User: The target is a HicB family protein from Variovorax.

Target sequence: MRHSQKHRGKTIVVHARHREHRHGYAWTYSVEELPAIAGCGITGDDPGAREIALRQAMCAARRAIDQLDEARIPPGGGTPGLAMG

Starting nanobody, numbered sequentially along the chain: QVQLQESGGGLVQAGGSLRLSCAASGNIDSNYSLGWYRQAPGKEREFVAGISSKGTLYADSVKGRFTISRDNAKNTVYLQMNSLKPEDTAVYYCAAFDRRLFEFYWGQGTQVTVSS

This is the structural model for those sequences.
Amino acid sequence: MRHSQKHRGKTIVVHARHREHRHGYAWTYSVEELPAIAGCGITGDDPGAREIALRQAMCAARRAIDQLDEARIPPGGGTPGLAMG
Amino acid sequence: QVQLQESGGGLVQAGGSLRLSCAASGNIDSNYSLGWYRQAPGKEREFVAGISSKGTLYADSVKGRFTISRDNAKNTVYLQMNSLKPEDTAVYYCAAFDRRLFEFYWGQGTQVTVSS
Repeated sequence: MRHSQKHRGKTIVVHARHREHRHGYAWTYSVEELPAIAGCGITGDDPGAREIALRQAMCAARRAIDQLDEARIPPGGGTPGLAMG
Repeated sequence: QVQLQESGGGLVQAGGSLRLSCAASGNIDSNYSLGWYRQAPGKEREFVAGISSKGTLYADSVKGRFTISRDNAKNTVYLQMNSLKPEDTAVYYCAAFDRRLFEFYWGQGTQVTVSS
């Protein structure tokens, strides 16, 4: 299932997949408008681990966008929010 | 499916330069983005620079000092690192991201150490 969120005018897409032969979830993020950046990580198997993985992916993506020179200028007004696809 | 091999790391004095190389093998098409990431001891792995069909991106901390480039004939990605600082000390990883499958492929990493 695809999850997405807008952040500073960029569309973050996150995924989480259970690691069949290991504990936990593997997550990724990507940015539709900036295909040159992506990231990944792993969580444990605690209750709610999939939701934790998606949240970690979103946090990592927002941090990565904030650290890009070209993404520092906000796209304009509006309230930050989550968009789940 | 995609294999990546980094080279070019080492020890260098502050202000110096290094060029990292990442040879890629396997099927790489326009759906892949390629990039460099780094991890210092005790820190999370962070994005350094990336390249895709839409161009290049740099982390703010390296812009103007590092340059990513790609030689399609050799299927190799480079990271030219100039004006190196001690805070650039890290293991540098080459990575490929398949944007259709949302899958990462990682190299083994190469150590870069910048001394004062």

Every structure, gain and loss discussed here is a computational estimate, not a measurement.

Is the nanobody expected to bind less well with the mutation glycine 55 to serine?

Expert: Yes, weaker binding is predicted. Gly55 only grazes the target's Ala36, and the serine variant cannot be placed reliably, so the contacts leave the loss unexplained. The starting nanobody remains the parent sequence, which is replaced only when a step improves on it.

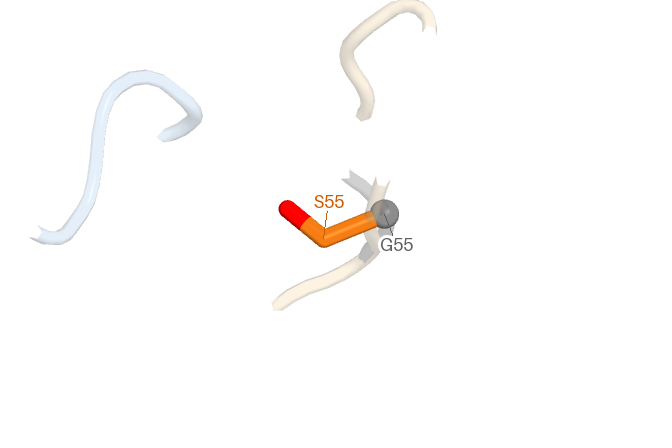
Glycine 55 to serine is overlaid on the parent pose, with the old residue gray, the new one orange and no target residue (blue in close-ups) near enough to draw. In every panel, a dashed line is a polar contact in that particular model; the description keeps to bonds found in a majority of the models.

User: What's the predicted effect of phenylalanine 104 to valine on binding?

Expert: Strongly negative. Phe104, in the nanobody's CDR3 loop, lies against the target's Ala38, Gly39 and Cys40. With valine, no dependable complex emerges. Such small target residues probably offer a shallow surface that a broad ring covers better than a short, branched side chain.

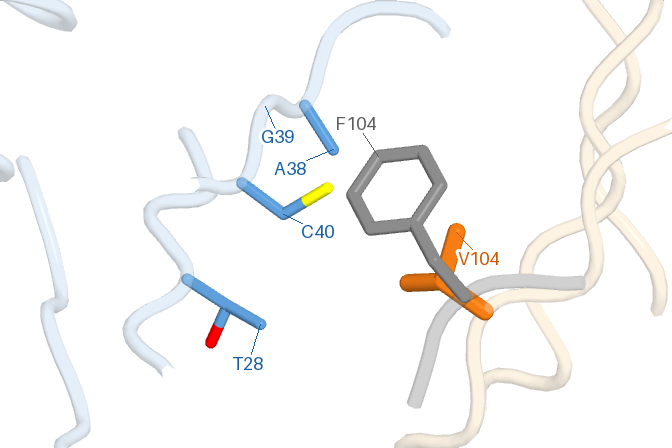
Phenylalanine 104 to valine is overlaid on the parent pose beside target Thr28, Ala38, Gly39 and Cys40.

User: Which direction does the computed affinity move with leucine 57 to phenylalanine?

Expert: Sharply downward. Leu57, in CDR2, meets a hydrophobic patch of target Leu34, Ile37 and Leu68. The variant's placement is uncertain, but since phenylalanine is also hydrophobic, its bulk or shape is the likely problem.

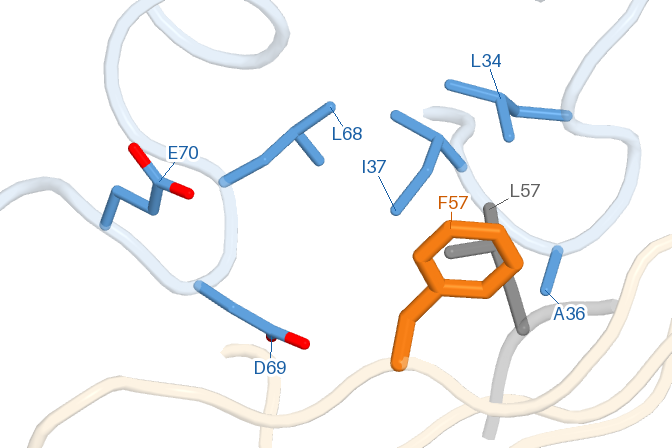
Leucine 57 to phenylalanine appears with target Leu34, Ala36, Ile37 and Leu68.

User: Is arginine 99 to lysine a gain or a loss for predicted binding?

Expert: Seemingly a large loss. Arg99, in CDR3, rests on target Pro35, while the lysine variant finds no convincing fit. Lysine keeps the positive charge, which suggests that arginine's reach or flat guanidinium group matters.

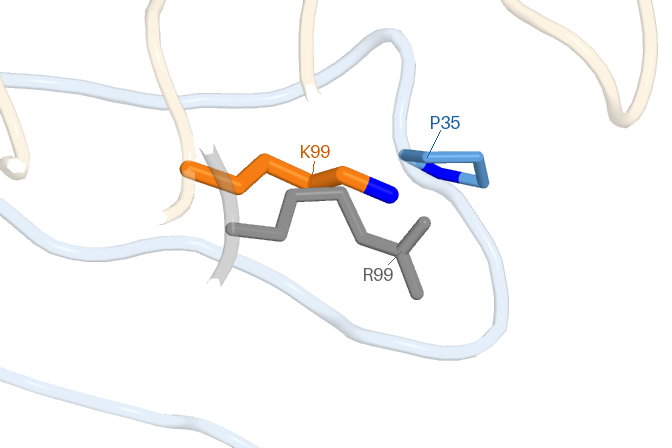
Arginine 99 to lysine appears beside target Pro35.

User: Is the phenylalanine 97 to serine variant expected to bind less well than the parent sequence?

Expert: Yes, much weaker binding is predicted. Phe97, in CDR3, covers target Thr28, Ser30 and Ala38. Small, polar serine presumably leaves that surface bare, although the variant's own contacts cannot be assigned with confidence.

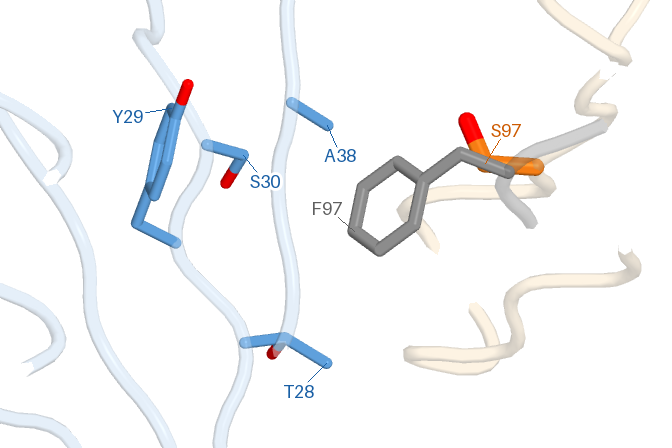
Phenylalanine 97 to serine is overlaid on the parent pose near target Thr28, Tyr29, Ser30 and Ala38.

User: What's the predicted effect of alanine 59 to glycine?

Expert: Positive. Ala59, in CDR2, has no lasting target contact, whereas glycine brushes target Gln67, Leu68 and Asp69. The nanobody shifts, and its Tyr58 gains a backbone-to-backbone hydrogen bond with target Asp69. The benefit may therefore be indirect, coming from how the neighbouring backbone settles. This variant becomes the parent sequence.

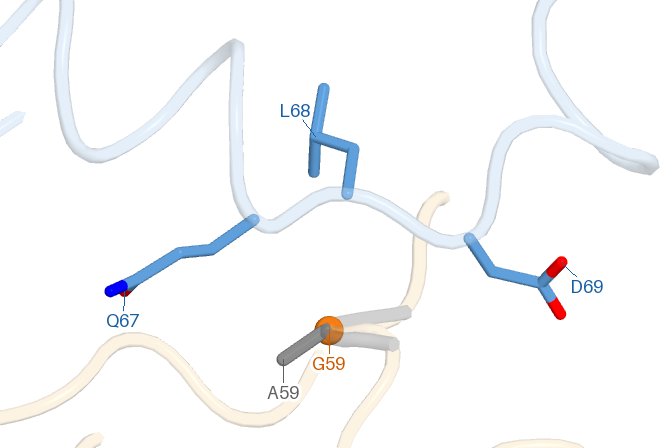
Alanine 59 to glycine appears with target Gln67, Leu68 and Asp69.

User: Which way does the modelled affinity move with tyrosine 58 to leucine, arginine 99 to asparagine and phenylalanine 104 to leucine together?

Expert: Far downward. In the parent sequence, Tyr58 bonds to target Asp69 and leans on Arg72, Arg99 meets target Pro35, and Phe104 covers target Thr28 and Ala38 through Cys40. The variant has no reliable pose, and the blame cannot be divided among the mutations.

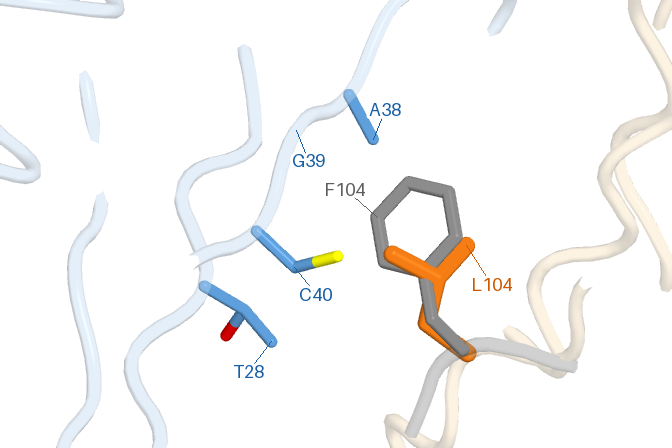
Phenylalanine 104 to leucine is overlaid on the parent pose beside target Thr28, Ala38, Gly39 and Cys40.

User: Is combining isoleucine 51 to methionine, threonine 56 to valine and phenylalanine 104 to methionine a gain or a loss?

Expert: A large predicted loss. In CDR2, position 51 still grazes target Ala36, while position 56 loses its faint contact with target Arg72. Met104 keeps target Ala38, Gly39 and Cys40 but misses Thr28. The pose shifts, bringing the nanobody's Ser33 against target Ala36 but breaking the backbone hydrogen bonds from its Tyr58 and Asp60 to target Asp69 and Gln67. Those losses plausibly explain the drop, without singling out a mutation.

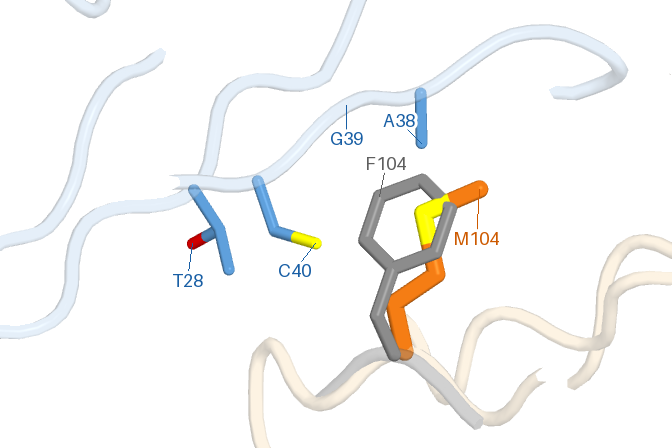
Phenylalanine 104 to methionine appears with target Thr28, Ala38, Gly39 and Cys40.

User: Is the arginine 99 to histidine variant expected to bind less well than the parent sequence?

Expert: Yes, far weaker binding is predicted. Arginine's packing against target Pro35 gives way to a poorly defined complex. Histidine is shorter and mostly uncharged, so, like lysine, it may be unable to mimic arginine's long, flat-tipped shape.

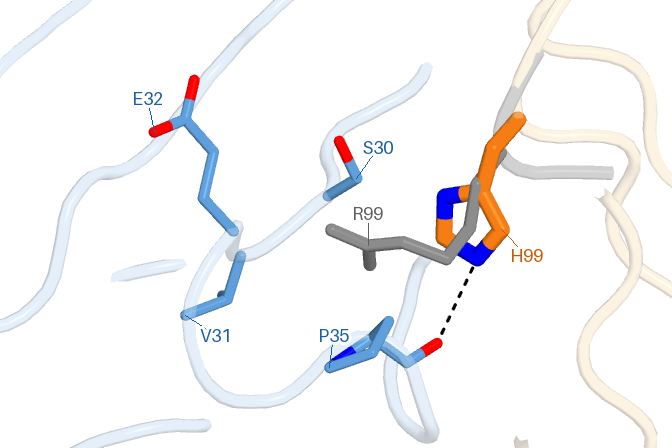
Arginine 99 to histidine appears with target Ser30, Val31, Glu32 and Pro35.

User: What's the computed effect of serine 52 to valine on binding?

Expert: Strongly negative. Ser52, in CDR2, sits against target Pro35 and Ala36. The valine variant lacks a trustworthy pose, perhaps because its branched side chain crowds this target loop.

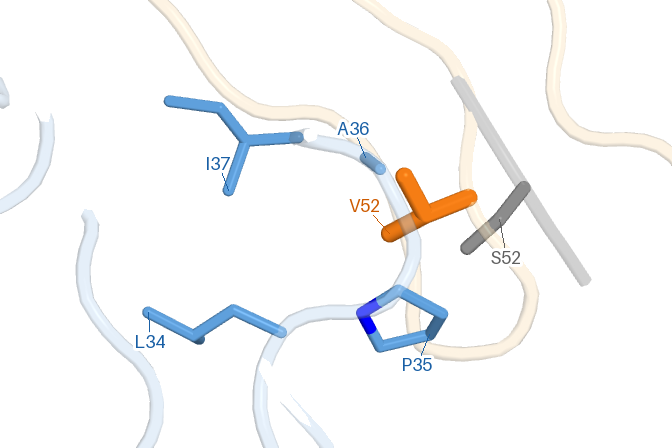
Serine 52 to valine is overlaid on the parent pose near target Leu34, Pro35, Ala36 and Ile37.

User: Where does the predicted affinity go with phenylalanine 97 to histidine, arginine 99 to valine and phenylalanine 102 to tyrosine?

Expert: Steeply downward. This step alters CDR3 where Phe97 meets target Thr28, Ser30 and Ala38, Arg99 meets target Pro35, and Phe102 meets target His15. More polar rings or the missing arginine could be responsible, but no clear structure emerges to tell.

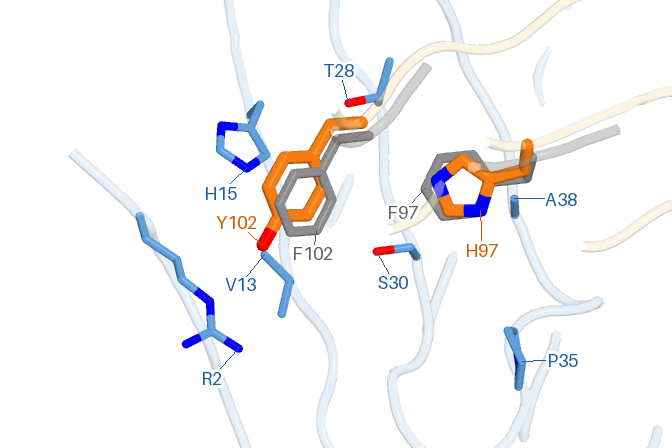
Phenylalanine 97 to histidine and phenylalanine 102 to tyrosine appear with target His15, Thr28, Ser30 and Ala38.

User: Do glycine 59 to alanine, arginine 99 to glutamine and phenylalanine 104 to alanine add up to a gain or a loss?

Expert: Seemingly a heavy loss in predicted binding. The step undoes the favorable glycine, shortens the side chain on target Pro35 and removes the ring covering target Gly39 and its neighbours. Each could contribute, and the resulting arrangement is uncertain.

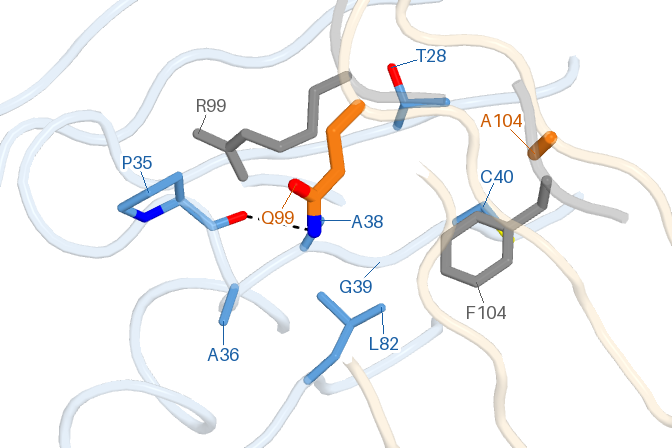
Phenylalanine 104 to alanine and arginine 99 to glutamine appear with target Thr28, Pro35, Ala38, Gly39 and Cys40.

User: Is the glycine 55 to glutamate variant expected to bind less well than the parent sequence?

Expert: No, it is predicted to bind better. Where glycine only skims target Ala36, glutamate lies along target Leu34, Pro35, Ala36 and Pro74 and hydrogen-bonds to the Ala36 backbone. Since serine fares worse than glycine, the gain probably requires a side chain long enough to pack there and deliver a hydrogen-bond acceptor. Glu55 joins Gly59 in the parent sequence.

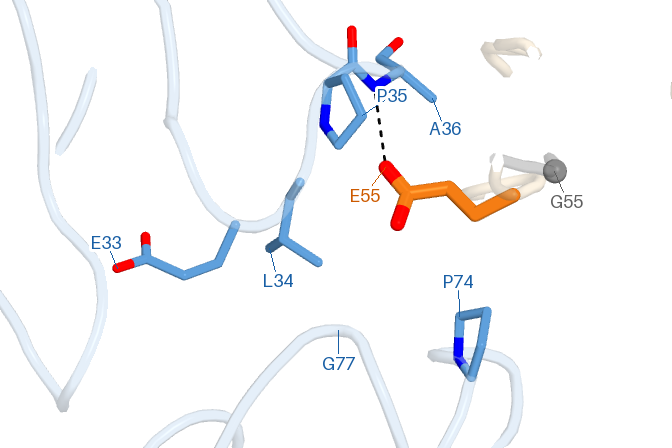
Glycine 55 to glutamate appears with target Leu34, Pro35, Ala36 and Pro74.

User: What's the predicted effect of glycine 59 to phenylalanine, aspartate 98 to asparagine and phenylalanine 102 to proline?

Expert: Positive. Glycine's faint contacts give way to a ring packed against target Ala64, Gln67 and Leu68, at the end of a helix. In CDR3, position 98 has no steady target contact either way, and Pro102 still meets target His15. The nanobody gives up Asp60's packing on target Gln67, along with hydrogen bonds from its Phe66 and Leu101 backbones to target Arg72 and Arg17. The new hydrophobic packing may outweigh these losses, but this step isolates no mutation. All three enter the parent sequence.

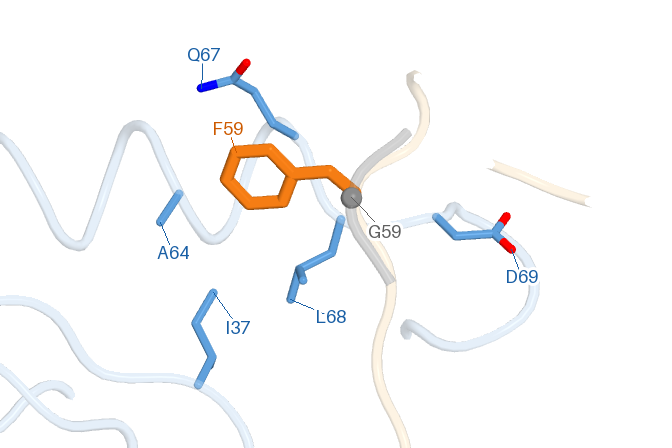
Glycine 59 to phenylalanine appears with target Ile37, Ala64, Gln67 and Leu68.

User: Which direction does the computed affinity move with serine 52 to arginine?

Expert: Sharply downward. Serine tucks against target Pro35 and Ala36, whereas the arginine variant has no well-defined placement. Together with the valine result, this suggests there is room only for something small.

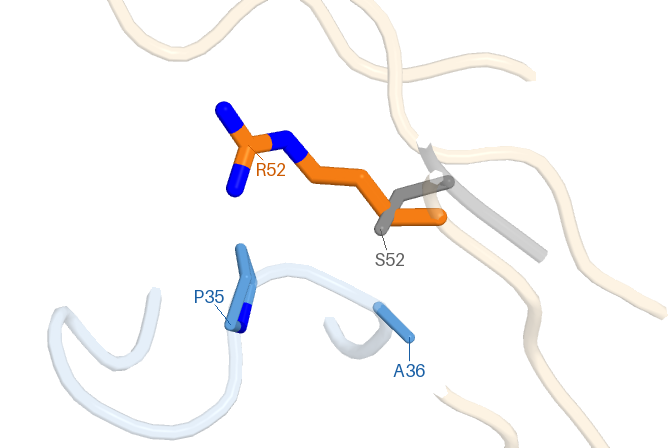
Serine 52 to arginine appears beside target Pro35 and Ala36.

User: Is leucine 57 to aspartate a gain or a loss for modelled binding?

Expert: Seemingly a large loss. Leu57 now contacts target Leu34, Ala36 and Ile37, and aspartate yields no credible fit. Burying a charge on that nonpolar patch is probably costly. With phenylalanine also disfavored, both shape and hydrophobicity appear to count.

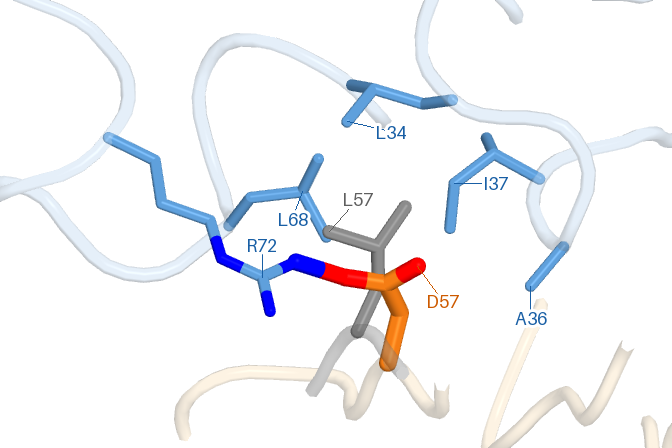
Leucine 57 to aspartate appears with target Leu34, Ala36, Ile37 and Leu68.

User: Is the nanobody expected to bind less well with tyrosine 58 to tryptophan, phenylalanine 97 to leucine and arginine 99 to glutamine?

Expert: Yes, much weaker binding is predicted. In the parent sequence, Tyr58 pairs backbones with target Asp69, Phe97 covers target Thr28, Ser30 and Ala38, and Arg99 both touches target Pro35 and hydrogen-bonds to the target's Val31 backbone. The variant's structure is too uncertain to show which interaction suffers.

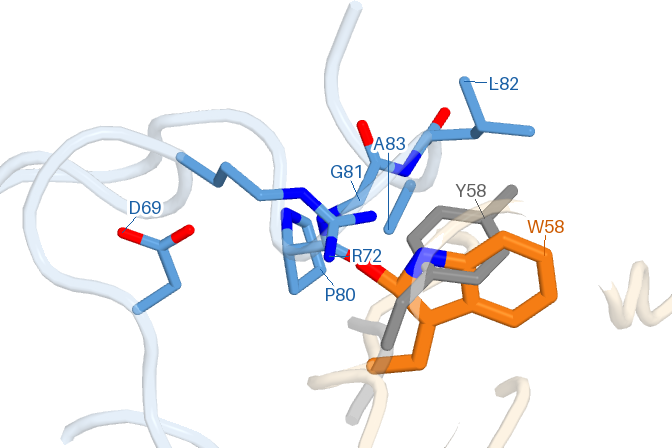
Tyrosine 58 to tryptophan appears with target Asp69, Arg72 and Pro80 through Ala83.

User: What's the predicted effect of phenylalanine 59 to alanine?

Expert: Negative. Packing on target Ala64, Gln67 and Leu68 dwindles to glancing contact with target Gln67, Leu68 and Asp69. This single mutation supports a contribution from the ring, though it compares phenylalanine with alanine rather than glycine. Phe59 stays.

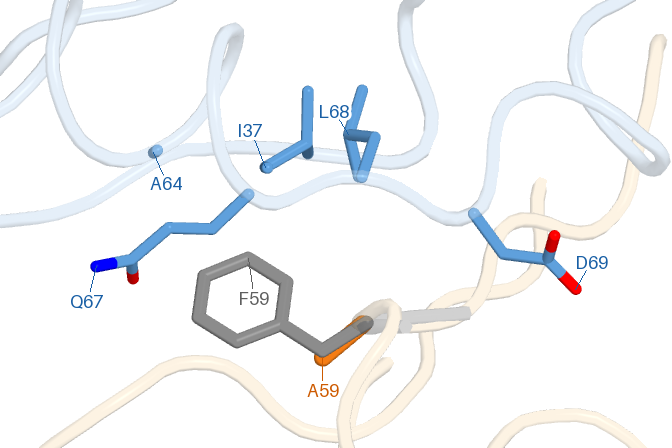
Phenylalanine 59 to alanine appears with target Ala64, Gln67, Leu68 and Asp69.

User: Which way does the modelled affinity move with glutamate 55 to glycine, phenylalanine 59 to alanine and proline 102 to alanine?

Expert: Far downward. Position 55 keeps only a faint touch on target Ala36, and position 59 loses steady contact. The nanobody shifts, breaking its backbone bonds to target Gln67 and Asp69. In exchange, its Ala102, still on target His15, joins Leu101 in backbone hydrogen bonding to target Arg17, its Arg99 reaches target Glu32, and its Asp60 leaves the like-charged target Asp69. These gains apparently cannot offset the losses around CDR2.

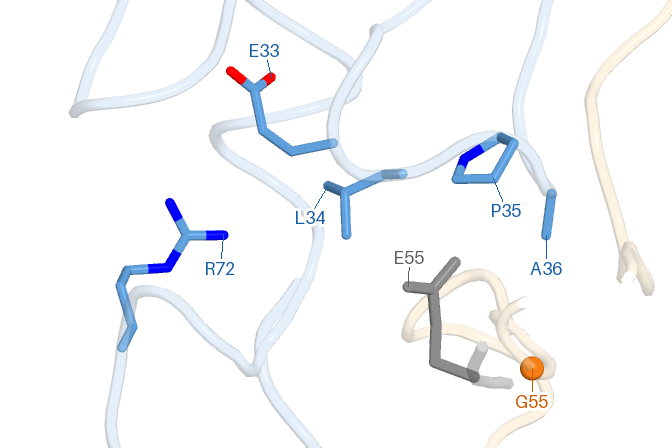
Glutamate 55 to glycine appears with target Leu34, Pro35 and Ala36.

User: Which design comes out best overall?

Expert: The one carrying glycine 55 to glutamate, alanine 59 to phenylalanine, aspartate 98 to asparagine and phenylalanine 102 to proline. It is predicted to bind far better than the starting nanobody, with a confidently modelled interface.

Its sequence: QVQLQESGGGLVQAGGSLRLSCAASGNIDSNYSLGWYRQAPGKEREFVAGISSKETLYFDSVKGRFTISRDNAKNTVYLQMNSLKPEDTAVYYCAAFNRRLPEFYWGQGTQVTVSS

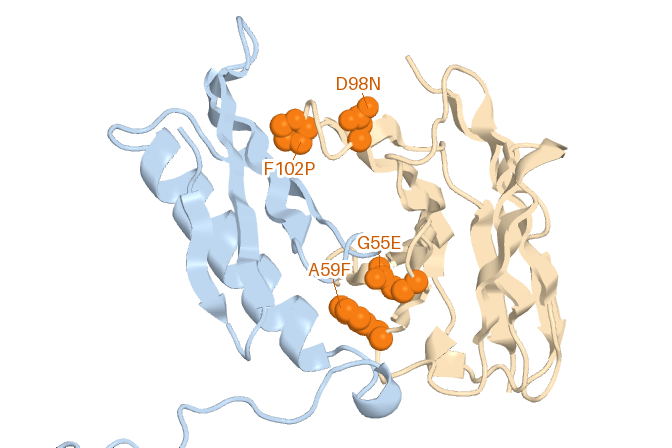
The whole final complex shows the target in pale blue and the nanobody in pale orange, with side chains that differ from the start as orange spheres.

User: What does this target want from a binder?

Expert: The predictions favor a close fit around the target loop from Leu34 to Ala38. The nanobody supplies a small Ser52, a long hydrogen-bond acceptor in Glu55, an aliphatic Leu57 and Arg99, while its Ser33 and Tyr37 bond to the loop's backbone. They also favor aromatic Phe97 and Phe104 over the adjacent target strands, Phe59 against the target's helix end, and backbone bonds from the nanobody's Tyr58 and Asp60 to target Asp69 and Gln67.

They disfavor larger residues at nanobody position 52, serine at 55, a phenyl ring or negative charge at 57, alanine at 59, smaller side chains at 97 or 104, and replacing Arg99, even with lysine.